# Changes to a nanobody against a Campylobacter cation transporter

The target was a cation transporter from Campylobacter, possibly just one domain of it.

Target sequence: MIQKYEISGLCCSNCAAKIEANIAKLDGVNEASINYIGMKILLDFDESKKDEILKATQNIMNKIEPGMSIKF

Starting nanobody, numbered sequentially along its chain: QVQLVESGGGLVQAGGSLRLSCAASGRTDSISGYGWFRQAPGKERESVAAIRVRDGITHYADSVKGRFTISRDNSKNTVYLQMNSLKPEDTAVYYCAALYESYSESEPDEIYWGQGTQVTVSS

All structures and binding changes described here were computed, not observed in experiments.

## Mutant 1: L99→M + E101→Y

L99→M + E101→Y left the binder's predicted hold on the target looser. Both changes lay in CDR3, the third binding loop, where one made a hydrophobic side chain more flexible and the other replaced an acid with an aromatic ring. Neither the start nor the mutant had a reliable pose, so no contact could explain the loss. The start remained the working design.

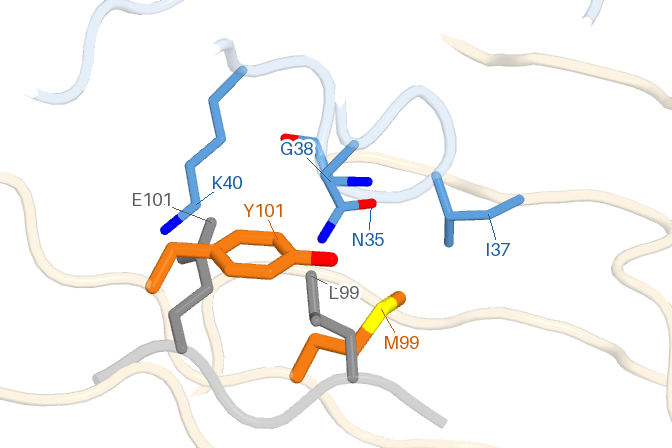
The binder's E101→Y and L99→M beside target N35, I37, G38 and K40, with old side chains gray, new ones orange and target residues blue. Throughout, dashed lines are the polar contacts of just the one model drawn; the text counts only contacts that most of the models share.

## Mutant 2: Y100→I + S104→R

With Y100→I + S104→R, binding would probably have been about the same. CDR3 lost an aromatic ring and gained a positive charge, but its placement on the target stayed uncertain. The pair was not kept.

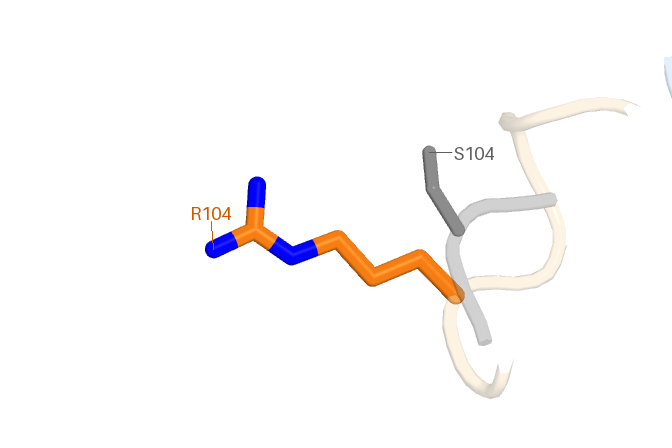
The binder's S104→R, with no target residue near enough to draw.

## Mutant 3: G33→Y + L99→F

Once G33→Y + L99→F was made, the modelled interaction was undermined, and the pair was dropped. Rings replaced a CDR1 glycine and a CDR3 leucine. The added bulk may have been hard to accommodate, though there was no trustworthy structure to check.

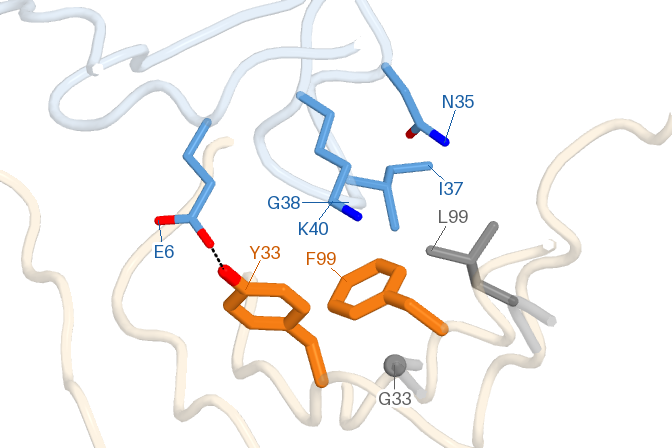
The binder's L99→F and G33→Y, shown with target E6, N35, I37, G38 and K40.

## Mutant 4: A97→L + E101→R

The effect of A97→L + E101→R was to lower predicted affinity. It enlarged a small residue at the base of CDR3 and reversed a charge farther along. With the pose unresolved, either could have been responsible, and neither was retained.

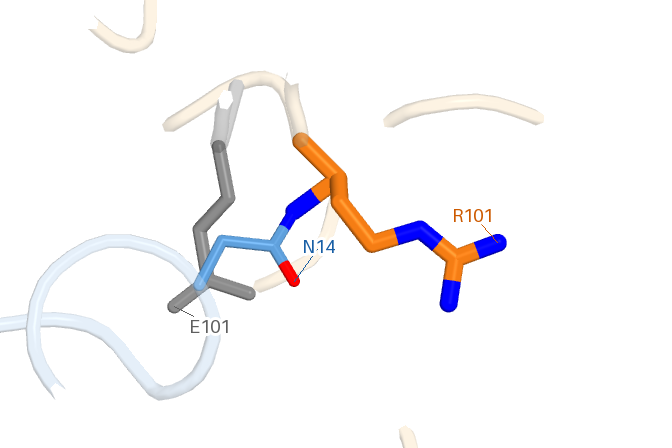
The binder's E101→R near target N14, with the old binder laid onto the new pose.

## Mutant 5: E101→Y + E105→Y

E101→Y + E105→Y loosened the computed grip and was discarded. Two CDR3 acids became tyrosines, again without a dependable pose. Every mutant lacking the binder's E101 had so far fared worse, although each carried a second change.

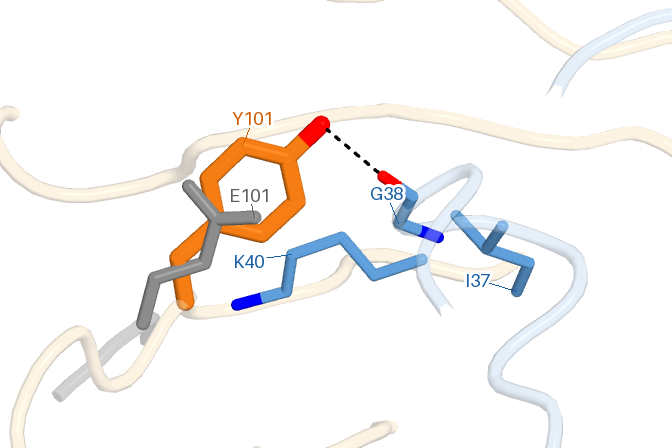
The binder's E101→Y with target I37, G38 and K40.

## Mutant 6: A97→R + D109→E

Had A97→R + D109→E been adopted, binding would probably have been compromised. The first change put a long, charged side chain at the base of CDR3, while the second lengthened an acid in the same loop. No contacts could be assigned, and the start stayed in place.

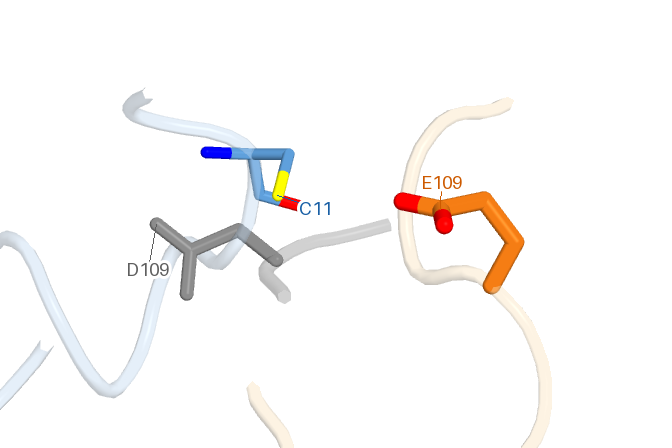
The binder's D109→E near target C11, with the old binder superposed on the new pose.

## Mutant 7: Y100→L + S104→R

After Y100→L + S104→R, the predicted interaction was essentially preserved. This echoed mutant 2, with leucine in place of isoleucine, and likewise gave no settled pose. These CDR3 positions seemed tolerant, but the pair was not carried forward.

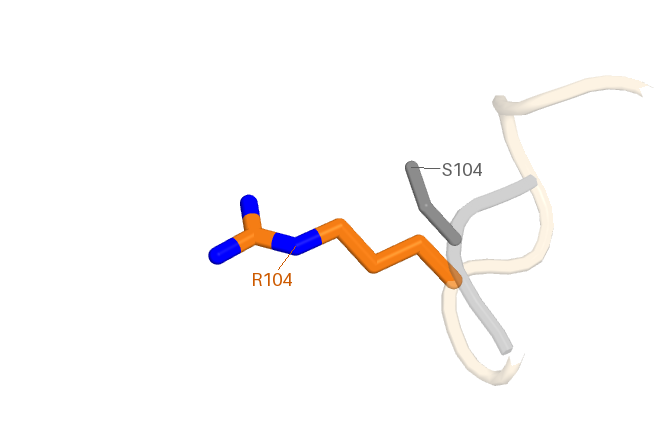
The binder's S104→R, with no target residue within drawing range.

## Mutant 8: A50→S + E101→D

A50→S + E101→D reduced the expected affinity and was set aside. CDR2 gained a hydroxyl, and the CDR3 acid became one carbon shorter. Keeping the negative charge was thus not enough in this pairing, though the uncertain placement left the cause open.

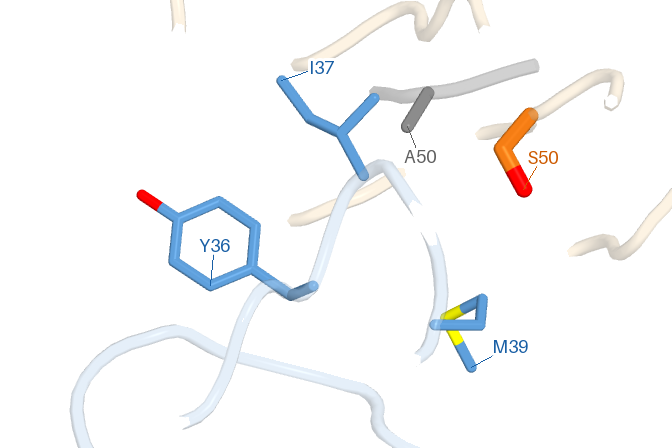
The binder's A50→S alongside target Y36, I37 and M39.

## Mutant 9: A50→E + A97→H

A50→E + A97→H left the modelled hold weaker, so it was not kept. Alanines in CDR2 and CDR3 gave way to larger polar residues. Every replacement at either position had come in a poorer mutant, suggesting a preference for alanine that no reliable structure could confirm.

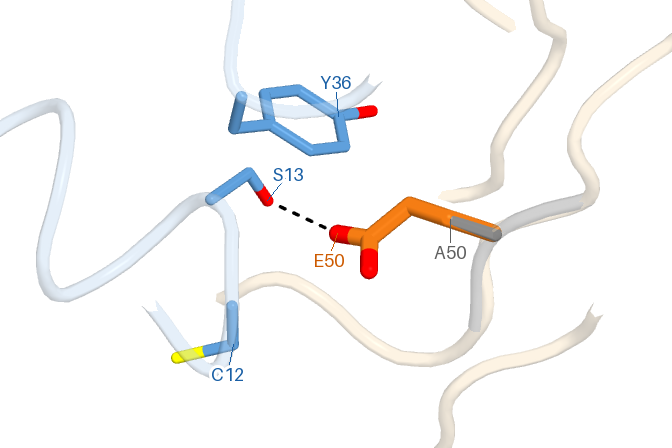
The binder's A50→E with target C12, S13 and Y36, the old binder overlaid on the new pose.

## Mutant 10: R54→K + L99→E

With R54→K + L99→E, binding would probably have been little affected. CDR2 kept its positive charge, while CDR3 traded a hydrophobic side chain for an acid. The binder still found no convincing position, and the working design was unchanged.

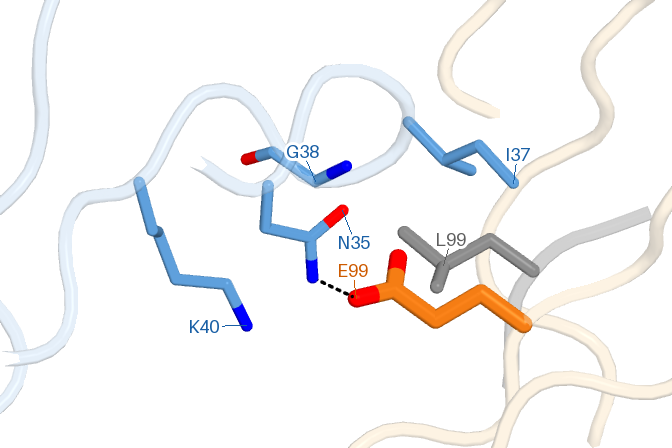
The binder's L99→E next to target N35, I37, G38 and K40.

## Mutant 11: S102→L + D109→K

Once S102→L + D109→K was introduced, the computed interaction weakened. CDR3 lost a hydroxyl and had an acid turned into a base. Either could disrupt polar pairing, but the pose was too doubtful to tell. Both were dropped.

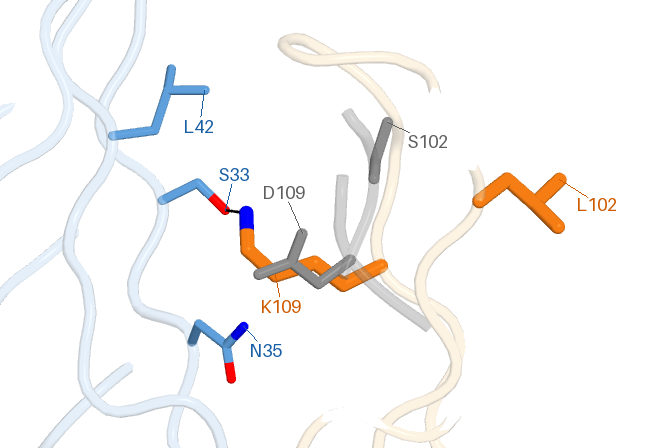
The binder's D109→K and S102→L with target S33, N35 and L42, the old binder laid onto the new pose.

## Mutant 12: H59→E + S102→Y

H59→E + S102→Y kept predicted affinity about level. An acid replaced a CDR2 histidine and a ring replaced a CDR3 serine. With no defined interface before or after, this said little about what either site needed, and the pair was not adopted.

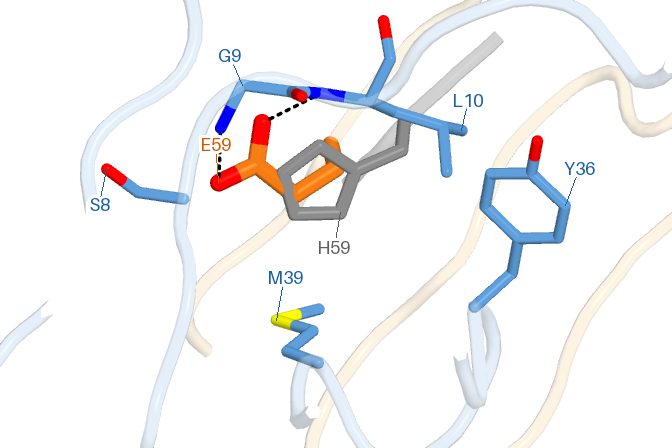
The binder's H59→E among target S8, G9, L10, Y36 and M39.

## Mutant 13: G33→N + R54→T

G33→N + R54→T slackened the predicted hold. It removed a flexible glycine from CDR1 and a positive charge from CDR2. Contacts again could not be established, and the start remained the working design.

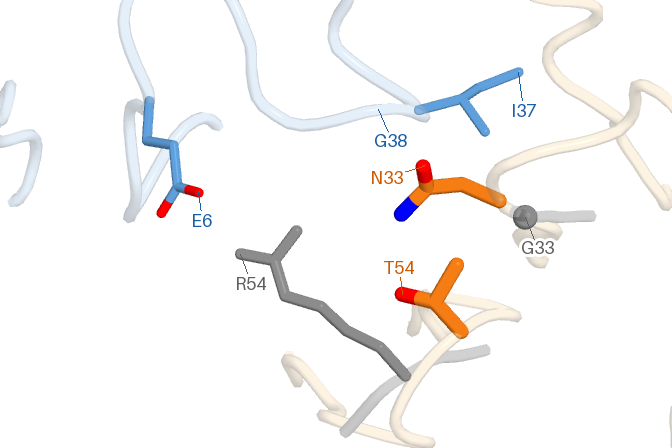
The binder's G33→N and R54→T with target E6, I37 and G38.

## Mutant 14: R52→K + I111→M

With R52→K + I111→M, binding would probably have been improved. A credible pose appeared where there had been none. In CDR2, K52 lay against target G38 and hydrogen-bonded to its backbone, while M111 in CDR3 rested on target I37.

Lysine's compact charged tip may have suited the backbone exposed at glycine, and flexible methionine may have fitted around I37 better than a branched side chain. Neither change was tested alone. This mutant became the working design.

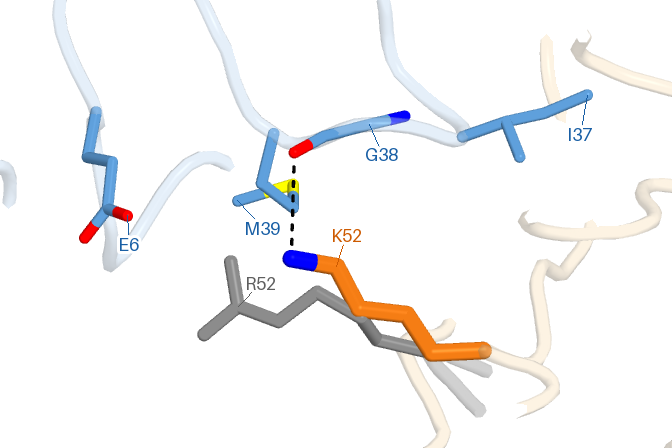
The binder's R52→K with target E6, I37, G38 and M39.

## Mutant 15: G35→R + H59→P

Once G35→R + H59→P was made, the predicted interaction was undermined. In the working design, CDR1's G35 had grazed target I37. CDR2's H59 had leaned on target L10, Y36 and M39, with a backbone hydrogen bond to Y36.

The mutant lost its defined pose. Arginine may have crowded I37, while proline has neither histidine's aromatic surface nor a backbone NH. The pair was rejected.

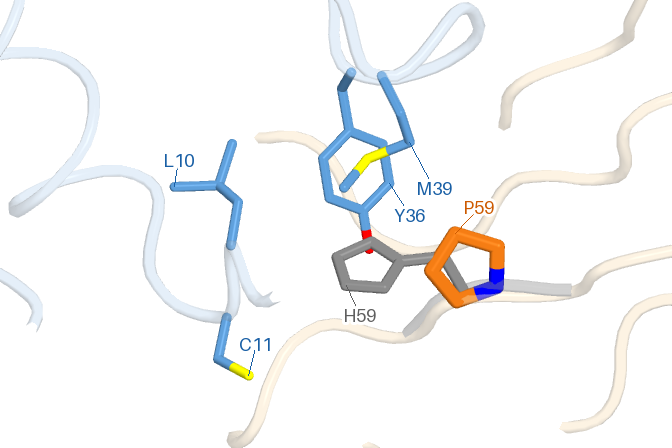
The binder's H59→P with target L10, C11, Y36 and M39, the mutant laid onto the earlier design's pose.

## Mutant 16: G35→S + E105→D

G35→S + E105→D sharply lowered predicted affinity and was discarded. The binder's G35 had only brushed target I37, and E105 in CDR3 had only skimmed target I2, Q3 and K4, yet the mutant could no longer be placed reliably.

Such light contacts did not explain so large a loss. Since both replacements of G35 accompanied loss of the pose, that site may have had no room for a side chain, though neither was tested alone.

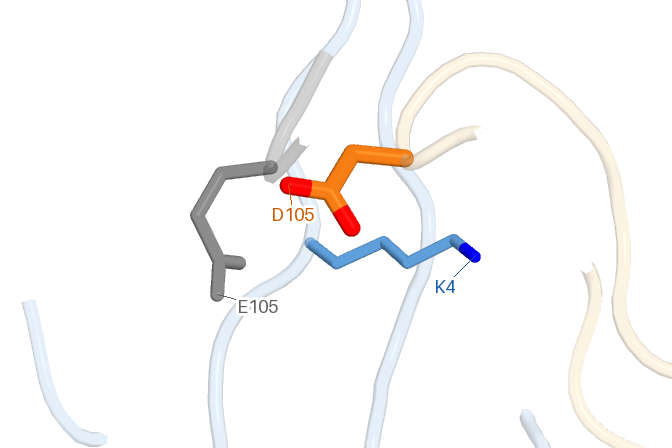
The binder's E105→D beside target K4.

## Mutant 17: A98→T + L99→G

A98→T + L99→G left the modelled hold far tighter. Position 98 in CDR3 stayed in marginal contact with target I37. L99 had pressed on target N35 and I37, whereas G99 only grazed these and G38.

The pose shifted. The binder's K52 gained a salt bridge to target E6 and a hydrogen bond to the I7 backbone, and framework E44 hydrogen-bonded to target N14. Meanwhile, the binder's S47 and A50 came away from target Y36, and A50 also left I37.

Removing leucine perhaps let the binder settle where its polar groups paired better. That would fit the lack of gains in mutants with methionine, phenylalanine or glutamate at 99, although T98 may also have contributed. Both changes entered the working design.

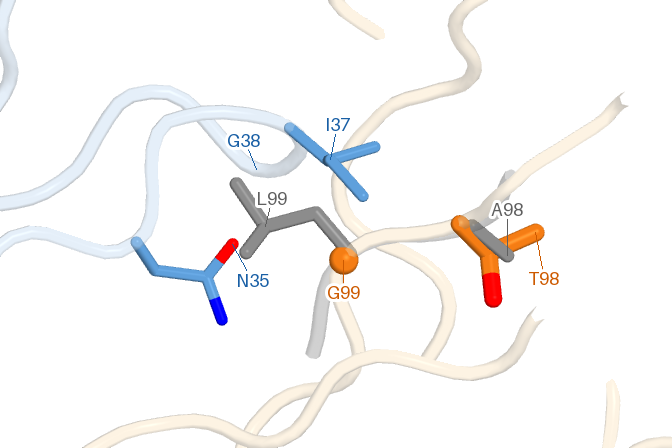
The binder's L99→G and A98→T with target N35, I37 and G38, the old binder superposed on the new pose.

## Mutant 18: Y34→W + R54→K

With Y34→W + R54→K, binding would probably have been stronger. Locally, little changed: CDR1's W34 brushed target I37 as tyrosine had, and CDR2's K54 kept arginine's salt bridge to target E6. Elsewhere, the binder's K52 regained its hydrogen bond to the target's G38 backbone, and D109 formed a salt bridge with target K40.

The gain may therefore have come from subtle repositioning of the loops. R54→K had also appeared in the neutral mutant 10, but with a different partner and background, so credit could not be divided. The pair was carried forward.

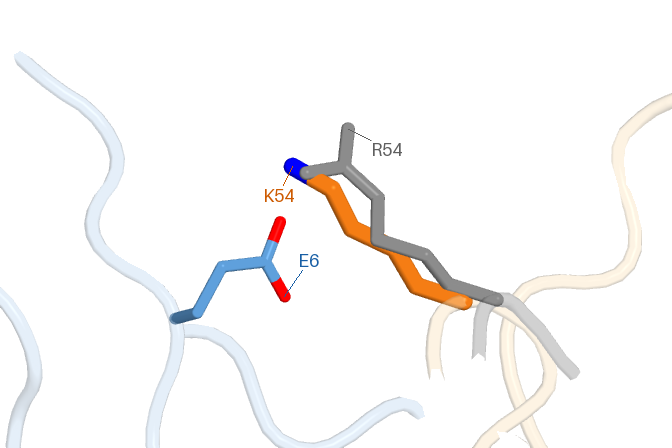
The binder's R54→K beside target E6.

## Mutant 19: E101→W + E107→I

Once E101→W + E107→I was made, the computed interaction was severely undermined. In CDR3, E101's salt bridge to target K40 gave way to simple packing by tryptophan. Position 107 kept its backbone hydrogen bond to target K4, which needs no particular side chain. The binder's K52 also lost its hydrogen bonds to the target's G38 and M39 backbone, and S102 lost its bond to K4.

Removing two acids near the target's lysines probably cost charge complementarity and disturbed neighbouring contacts. Every replacement of E101, even aspartate, had come in a poorer mutant, suggesting that both charge and reach mattered. The pair was not kept.

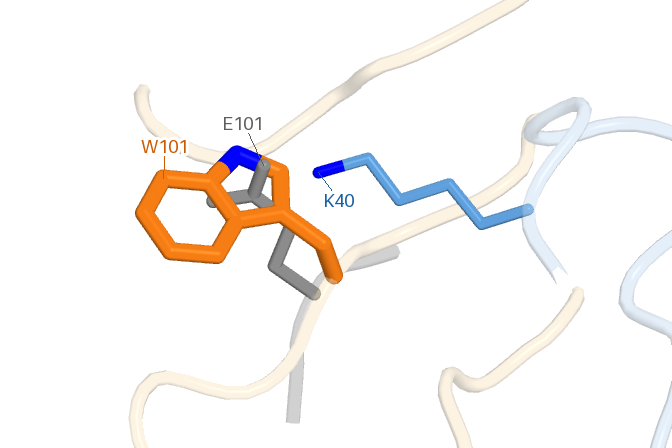
The binder's E101→W against target K40.

## The resulting design

The best design was mutant 18, carrying Y34→W + R52→K + R54→K + A98→T + L99→G + I111→M. It had a confidently modelled interface and was predicted to bind far better than the start.

Final sequence: QVQLVESGGGLVQAGGSLRLSCAASGRTDSISGWGWFRQAPGKERESVAAIKVKDGITHYADSVKGRFTISRDNSKNTVYLQMNSLKPEDTAVYYCATGYESYSESEPDEMYWGQGTQVTVSS

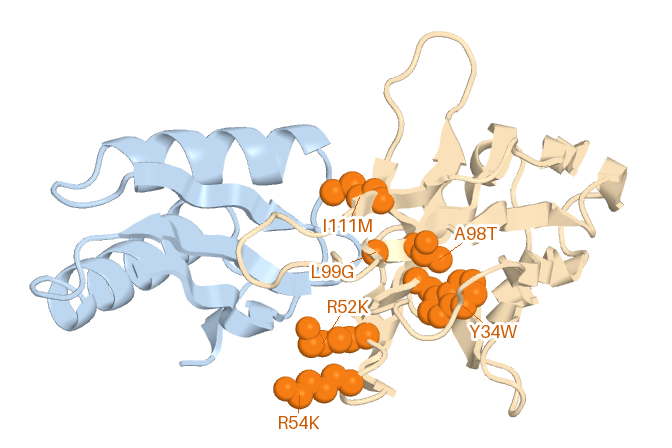
The whole final complex, with the target pale blue, the binder pale orange and side chains that differ from the start as orange spheres.

## What the predictions favored for this target

The predictions favored complementary charges across the target's strands. Target E6 paired with the binder's K52 and K54, and K52 also hydrogen-bonded to the backbone of target I7, G38 and M39. Target K40 paired with the binder's acidic E101 and D109, while target K4 met D109, S102 and the E107 backbone. Target N35 bonded to the binder's backbone at 109 and 110, and N14 to the binder's E44.

The target's loops called for hydrophobic and aromatic partners. The binder's F37, M111 and W113 gathered around target I37, with F37 and M111 also covering Y36. The binder's H59 lay across target S8, G9, L10 and M39, and its P108 rested on the strand residues S33 and L42.

Beside target I37, the predictions favored glycine at binder positions 35 and 99. They argued against replacing E101 or D109, enlarging G33, G35, A50 or A97, and putting proline at 59. Because every change was tested in a pair, and many without a reliable pose, these preferences for single positions remained inferences.